Designing a nanobody against a Pseudomonas haemolysin-type calcium binding-related domain-containing protein

Target sequence: MTARASTAGNDTLTGSSTNDRLQGGKGNDLLQGGDGADIYVFAAGDGQDTINNFSATPDDTDVLSIEGISATNLWLSRDGNNLVIDVTGSDDRVTVKDWYLGSAQKIDVIQAGGASLYANAVDNLVNAMATFGAPAGGEINLTQSQREQLNTVIAANWH

Starting nanobody, numbered sequentially along the chain: QVQLVESGGGLVQPGGSLRLSCAASGFTFRKFAMTWVRQAPGKGPEWIADILKSAPLPRDDSTKGRFTISRDNAKNTLYLQMTSLKPEDTALYYCTALDVSDKDGSNSPEYRGPGTQVTVSS

Co-folded model of the target and the binder:
């Protein structure tokens, strides 16, 4: 596994055909893992990053690791062909480019707060969160009842 | 008929090791994500290890690297190698299987075994 990291600033990190760990750091970064089993790392304060995860090798496992952030603080939505993951209470965002164009674009697993969300469960959350009409960046102003309803869906899909 | 059957649990002293097995049948094993979950008395389930295809997934877990998940797709068997066992590892350990072969599907079945008890006591 080849580790690739950048400093602040808006960077493009491109992986190789081997397994890569890509961490853009602060700034609005583009992360492109290429073929191989890749780990994309996103943490609080990283800004607004985009992942282009096209992979021609279907036996590889690609992971988005969202460090230091609980699954209950993530808001998932669809924007055109993209999956958008907002961190509630901040401007932090990770966009997975072309998620909805096909399986080759999808990250296999999203991990946050010690839990895993598999690709085939993502739309359960996207659809549930869409029913609340949340503001950009996820929402903070849910009623207690709405929060409990949402947390039930999160617990059913994050493992 | 889908079956998941765990084995390898039992009573062990602190610092000991156990290897748990989960024998699977009734589905295409290699197409499923497999996990180990433990449930201690009075606590909720804790997902402790995942393996997709043949690669363990990274996970921030309470075992701190003491447990290793693996699978043998030819034998339809999932394993958990447990080392440096502590009294807090006492729990019912069970495996789960989730069909992840269709990334676009939202109705993937999930199966759970009955579990094997691990008791770590001096």
């Amino acid at each position: 596994m080849t580790a690739r990291a950048s400093t602040a600033g808006n960077d493009t990190l491109t992986g190789s055909s081997t397994n890569d760990r890509l961490q853009g750091g602060k700034g609005n970064d583009l992360l492109q893992g290429g073929d191989g089993a890749d780990i994309y790392v996103f943490a609080a304060g990283d800004g607004q990053d985009t992942i282009n995860n096209f992979s021609a090798t279907p036996d590889d496992t690609d992971v988005l690791s969202i460090e230091g952030i609980s699954a209950t603080n993530l808001w998932l939505s669809r924007d055109g062909n993209n999956l958008v993951i907002d961190v509630t209470g901040s401007d932090d965002r990770v966009t997975v480019k072309d998620w909805y164009l096909g399986s080759a674009q999808k990250i296999d697993v999203i991990q946050a707060g010690g839990a895993s969300l598999y690709a085939n469960a993502v739309d359960n959350l996207v659809n549930a969160m869409a029913t609340f009409g949340a503001p950009a960046g996820g929402e903070i102003n849910l009623t207690q009842s709405q929060r409990e309803q949402l947390n039930t869906v999160i617990a059913a899909n994050w493992h | 008929q889908v079956q998941l059957v765990e084995s390898g649990g039992g009573l062990v002293q602190p610092g000991g090791s156990l290897r748990l097995s989960c024998a699977a049948s009734g589905f295409t094993f290699r197409k499923f994500a497999m996990t180990w979950v433990r449930q201690a008395p009075g606590k909720g389930p804790e997902w402790i290890a995942d393996i997709l295809k043949s690669a363990p997934l990274p996970r921030d877990d309470s075992t701190k690297g003491r447990f290793t998940i693996s699978r043998d797709n030819a034998k339809n068997t999932l394993y958990l190698q447990m080392t440096s066992l502590k009294p807090e590892d006492t729990a019912l350990y069970y495996c789960t299987a989730l069909d992840v072969s269709d990334k676009d599907g939202s109705n993937s079945p999930e199966y759970r075994g009955p579990g094997t008890q691990v008791t770590v006591s001096s």

All structures and binding outcomes here were predicted by computation, and none was checked by experiment.

1. Introducing S106E into the binder's CDR3 left its predicted affinity about unchanged. The serine had only grazed target N120 and N124, and the glutamate found no lasting partner, so little seemed to depend on this side chain. The starting design remained the reference, the best design so far and the parent of the next mutant.

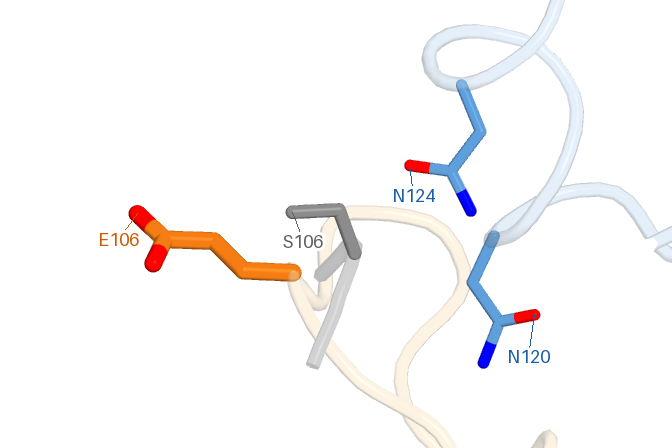
S106E near target N120 and N124, with the old side chain in gray, the new one in orange and target residues in blue. The close-ups each come from a single predicted structure, whose polar contacts are dashed; the text follows the consensus of the predictions, so the two can differ.

2. In terms of predicted binding, G105H in CDR3 was neither a gain nor a loss relative to the reference. Histidine, like glycine, merely brushed target N120. The position apparently had room for a ring but no use for it, and the change was not kept.

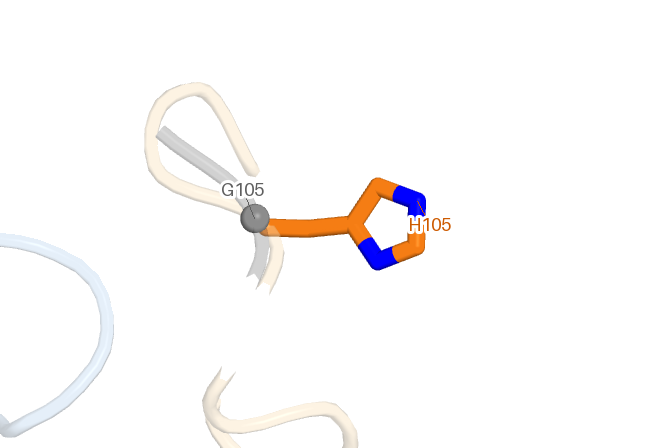
G105H, with no target residue near enough to be drawn.

3. For D104S in CDR3, the model returned essentially unaltered binding. The aspartate had formed a salt bridge with target K106, whereas serine made no persistent contact. The bridge probably contributed little, as is common when water competes for both charges. The reference stayed the same.

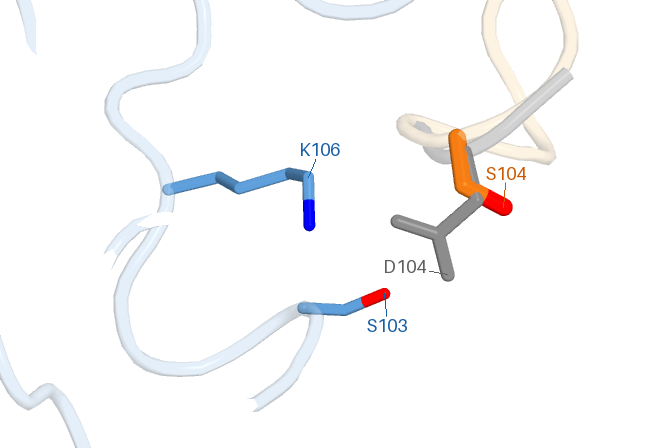
D104S beside target S103 and K106.

4. Carrying K53R in CDR2, the binder was predicted to attach more firmly. Lysine had hydrogen-bonded to the backbone of target P58 and D60 and rested against D59. Arginine still lay along this acidic loop, bonding to the backbone of D59 and D60, and added a hydrogen bond to target T61 and a salt bridge with D108. Its broad guanidinium group probably helped by reaching several partners at once. Elsewhere, binder L98 gained contact with target H159, and binder V100 with target N120. This mutant became the reference.

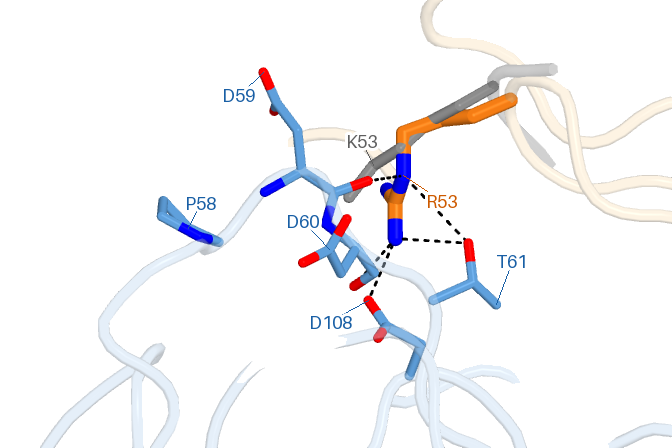
K53R with target P58, D59, D60, T61 and D108.

5. The V100Y mutant, changed in CDR3, was expected to bind less avidly than the reference. Valine had sat against target Y118 and N120. Tyrosine kept both, reached A119 and hydrogen-bonded to the side chain and backbone of D108, while binder L98 lost target H159. These mostly richer contacts did not explain the decline. The change was set aside.

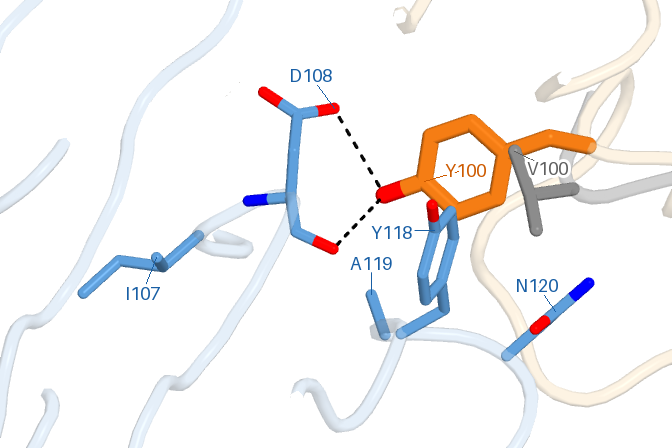
V100Y with target I107, D108, Y118, A119 and N120.

6. Against the reference, the CDR3 mutant with L98W and K103A lost heavily on predicted affinity. Binder L98 had touched target Y118 and H159, while binder K103 had bonded to the backbone of target S103 and K106 and paired with D108. The mutant could not be placed reliably on the target. Crowding by tryptophan, loss of the lysine's charge, or both could have been responsible, and neither change was kept.

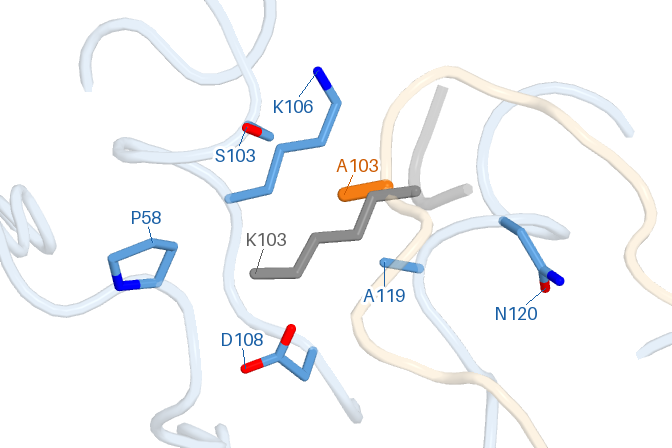
K103A with target S103, K106, D108 and A119.

7. Introducing L52I in CDR2 with L98F and D104K in CDR3 decreased the binder's predicted affinity. Residue 52 kept target T61 but traded D108 for V109 and Y118, while binder L57 lost Y118. The phenylalanine met target Y118 and N120 instead of Y118 and H159. The new lysine gave up the salt bridge to target K106 and may have been repelled by it. No single change could be blamed, and the reference stood.

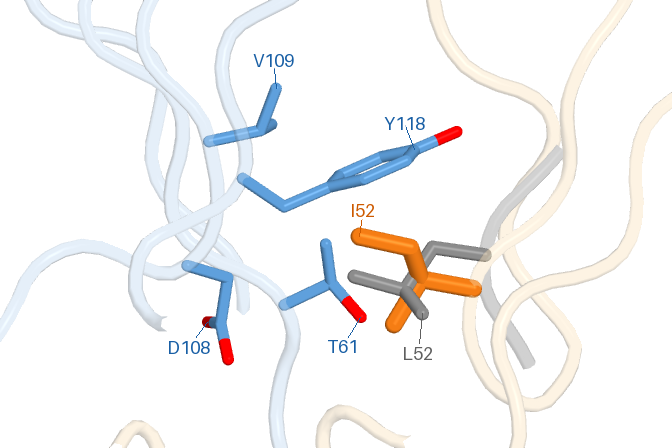
L52I with target T61, D108, V109 and Y118.

8. In terms of predicted binding, A33V in CDR1 with V100Y and G105M in CDR3 was an improvement over the reference. Valine, like alanine, leaned on target Y118, the tyrosine again bonded to target D108 and covered Y118 to N120, and methionine only skimmed N120. Binder E110 gained a hydrogen bond to target H159, although binder R53, L57 and L98 lost contacts with target D60, Y118 and H159, respectively. Since V100Y alone had done worse, its companions evidently mattered, perhaps because valine filled more space beside Y118. All three changes entered the reference.

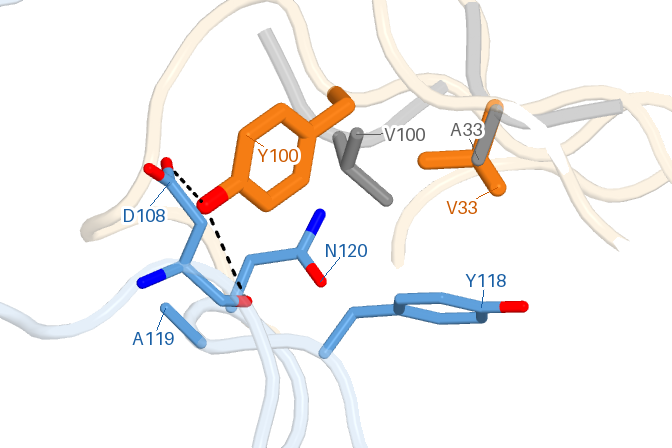
V100Y and A33V with target D108, Y118, A119 and N120.

9. For R53G in CDR2 with D104L in CDR3, the model returned severely impaired binding. Glycine lost the arginine's hold on target P58, D59, T61 and D108. Leucine lay against target S103 and K106 but could form no salt bridge. Because giving up that bridge had been harmless in mutant 3, the missing arginine was the likelier cause. Both changes were dropped.

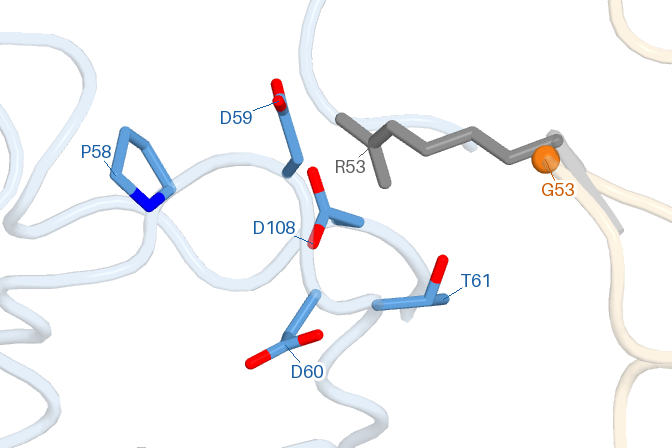
R53G with target P58, D59, D60, T61 and D108.

10. Carrying R59N in CDR2 and Y100T in CDR3, the binder was predicted to attach far less firmly. Binder R59 had hydrogen-bonded to target S116 and the backbone of G114 and H159, and binder Y100 had linked target D108 with the stretch around Y118. No dependable complex emerged. Both replacements were plausibly too short to reach those partners, and the reference was retained.

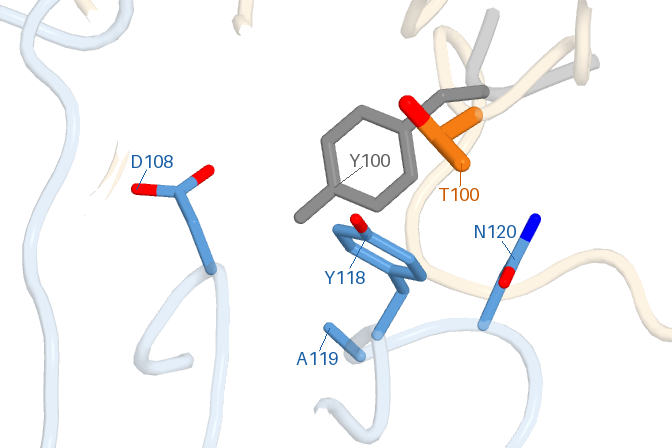
Y100T with target D108, Y118, A119 and N120.

11. The mutant with D50P and R53Y in CDR2 and L98I in CDR3 was expected to bind far less avidly than the reference. Proline lost the aspartate's hydrogen bonds to target S116 and Y118, and binder R59 also let go of S116. Tyrosine retained only the arginine's contact with target D59. Isoleucine added target H159, and binder R30 paired with target D59, but these gains apparently could not offset the lost polar network. The mutant was discarded.

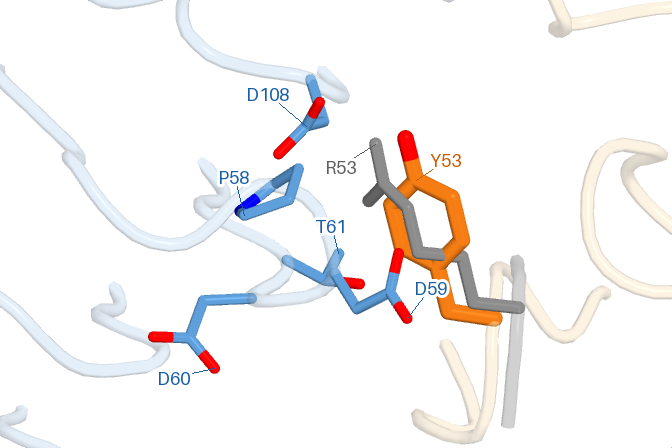
R53Y with target P58, D59, D60, T61 and D108.

12. Against the reference, the mutant with R59Q in CDR2 and K103N and M105H in CDR3 lost by a wide margin on predicted affinity. Its position on the target was too uncertain to give new contacts. Histidine at binder position 105 had been neutral before, so suspicion fell on the two lost basic residues: R59, which had reached target G114, S116 and H159, and K103, which had paired with target D108. Nothing was carried forward.

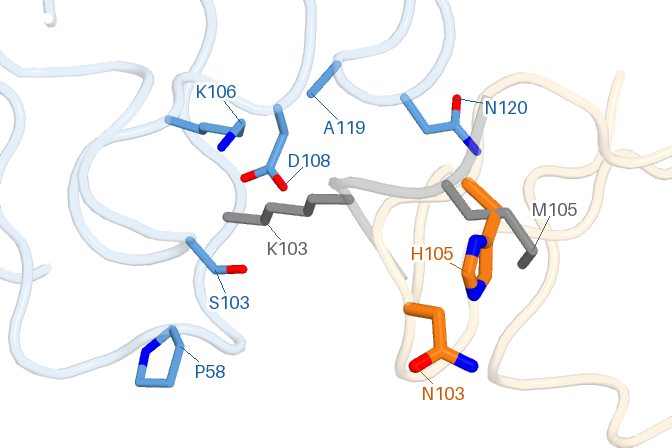
K103N and M105H laid onto the earlier design's pose, with target S103, K106, D108 and N120.

13. Introducing V33A in CDR1 with Y100V and D102S in CDR3 lowered the binder's predicted affinity. Alanine and valine both still met target Y118, but the tyrosine's bonds to target D108 disappeared, as did the bond from binder E110 to target H159. Binder residue 102 scarcely reached target N120 in either form. This suggested that V33 and Y100 were useful together, and the reference kept them.

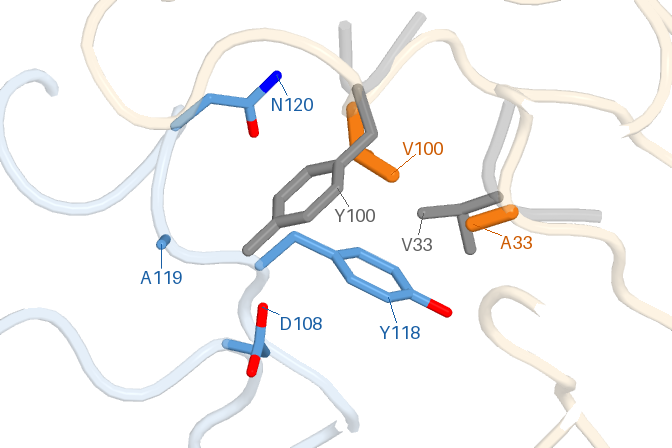
Y100V and V33A with target D108, Y118, A119 and N120.

14. In terms of predicted binding, Y100W with N107T, both in CDR3, was a long step backward. The model settled on no trustworthy arrangement of the two proteins. Binder N107 had made only glancing contact with target N124, so the tryptophan was the stronger suspect: it is bulkier than tyrosine and lacks the hydroxyl suited to target D108. The reference was unchanged.

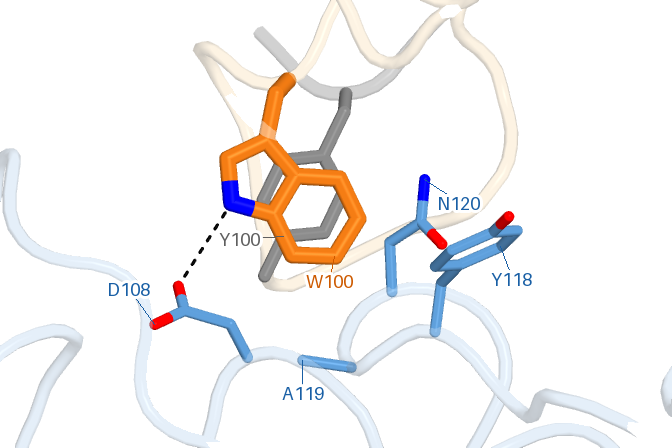
Y100W with target D108, Y118, A119 and N120.

15. For R53K and R59S in CDR2 with N107R in CDR3, the model returned greatly weakened binding. No reliable binding geometry was found. R53K undid the favorable change of mutant 4, and serine was probably too small to span target G114, S116 and H159 as binder R59 had. The effect of the new arginine, at a position that had bordered target N124, could not be separated out. None of these changes was kept.

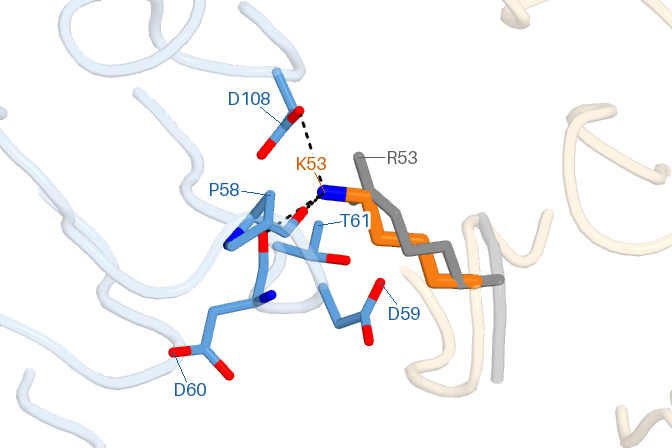
R53K with target P58, D59, D60, T61 and D108.

16. Carrying L98D, Y100R and S108V in CDR3, the binder was predicted to hold the target less firmly. Aspartate lost the leucine's contact with target Y118, arginine engaged target Y118 and N120 but not D108, and valine lost the serine's hydrogen bond to N120. Binder D99 and E110 also lost hydrogen bonds, though CDR2 gained some contacts. A carboxylate probably suited the aromatic ring poorly, and positive charge did not reproduce the tyrosine's fit. The reference stood.

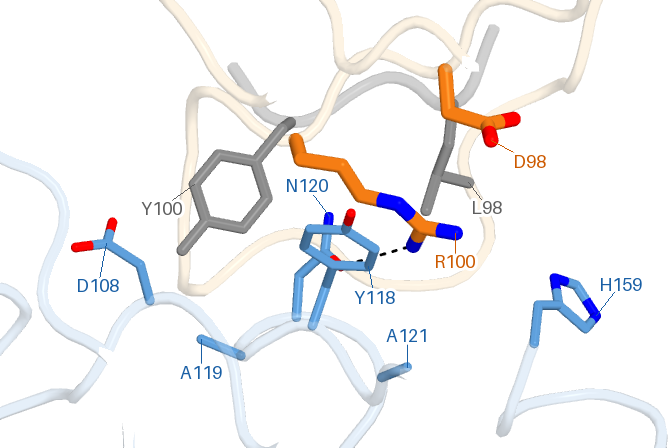
Y100R and L98D with target D108, Y118, N120 and H159.

17. The CDR3 mutant with L98I and M105G was expected to bind more avidly than the reference. Isoleucine kept target Y118 and added H159, while glycine, like methionine, hardly met N120. Binder K103 gained packing against target D108, and binder D104 bonded to the backbone of target S103, although binder S108 lost its bond to N120. Isoleucine's branching may have fitted better, or glycine may have let the loop settle. Both changes were kept.

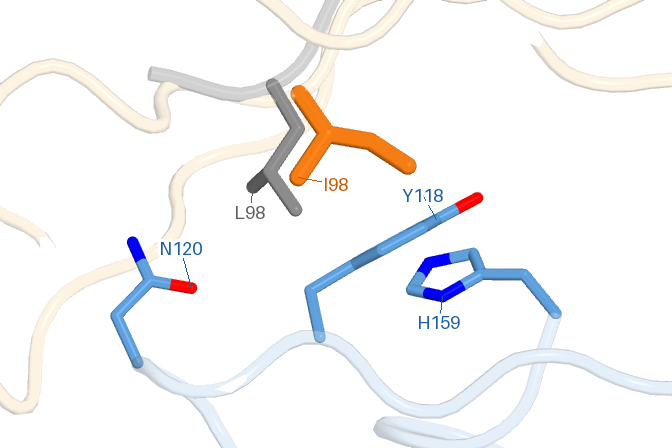
L98I with target Y118, N120 and H159.

Mutant 17 was the best design overall, with a confidently modelled interface and far better predicted binding than the start. It carried A33V, K53R, L98I and V100Y, position 105 having returned to glycine.

Final sequence: QVQLVESGGGLVQPGGSLRLSCAASGFTFRKFVMTWVRQAPGKGPEWIADILRSAPLPRDDSTKGRFTISRDNAKNTLYLQMTSLKPEDTALYYCTAIDYSDKDGSNSPEYRGPGTQVTVSS

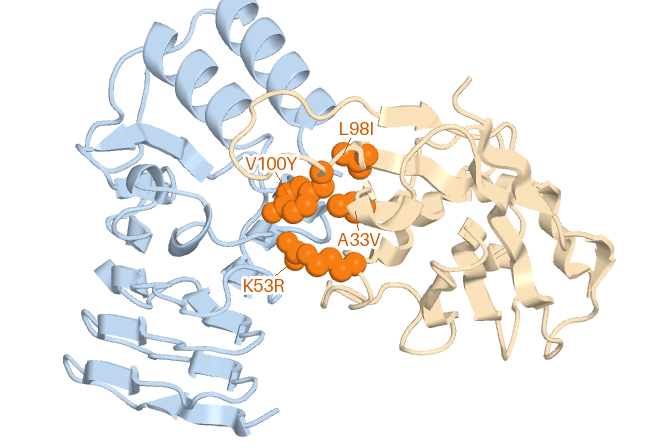
The whole final complex, with the target in pale blue, the binder in pale orange and side chains that differ from the start as orange spheres.

The predictions favored a binder that surrounded target Y118 with moderately sized hydrophobic side chains, V33 and I98, while binder D50 hydrogen-bonded to target S116 and Y118. Tyrosine at binder position 100 joined this patch to target D108, but it was unfavorable alone and appeared in improved designs only alongside V33.

Around that patch, the predictions favored long, basic side chains on the binder. The clearest case was arginine at 53, facing the target's acidic loop and D108, since it was the only change to help by itself. Binder K103 also paired with target D108, and binder R59 reached target G114, S116 and H159. Every mutant lacking either fared far worse, although each carried other changes too.

Single changes at binder positions 104 to 106 made little difference. The choices to avoid, inferred from combined changes, were proline at 50, glycine or tyrosine at 53, shorter neutral residues at 59 or 103, aromatic or acidic residues at 98, and threonine, tryptophan or arginine at 100.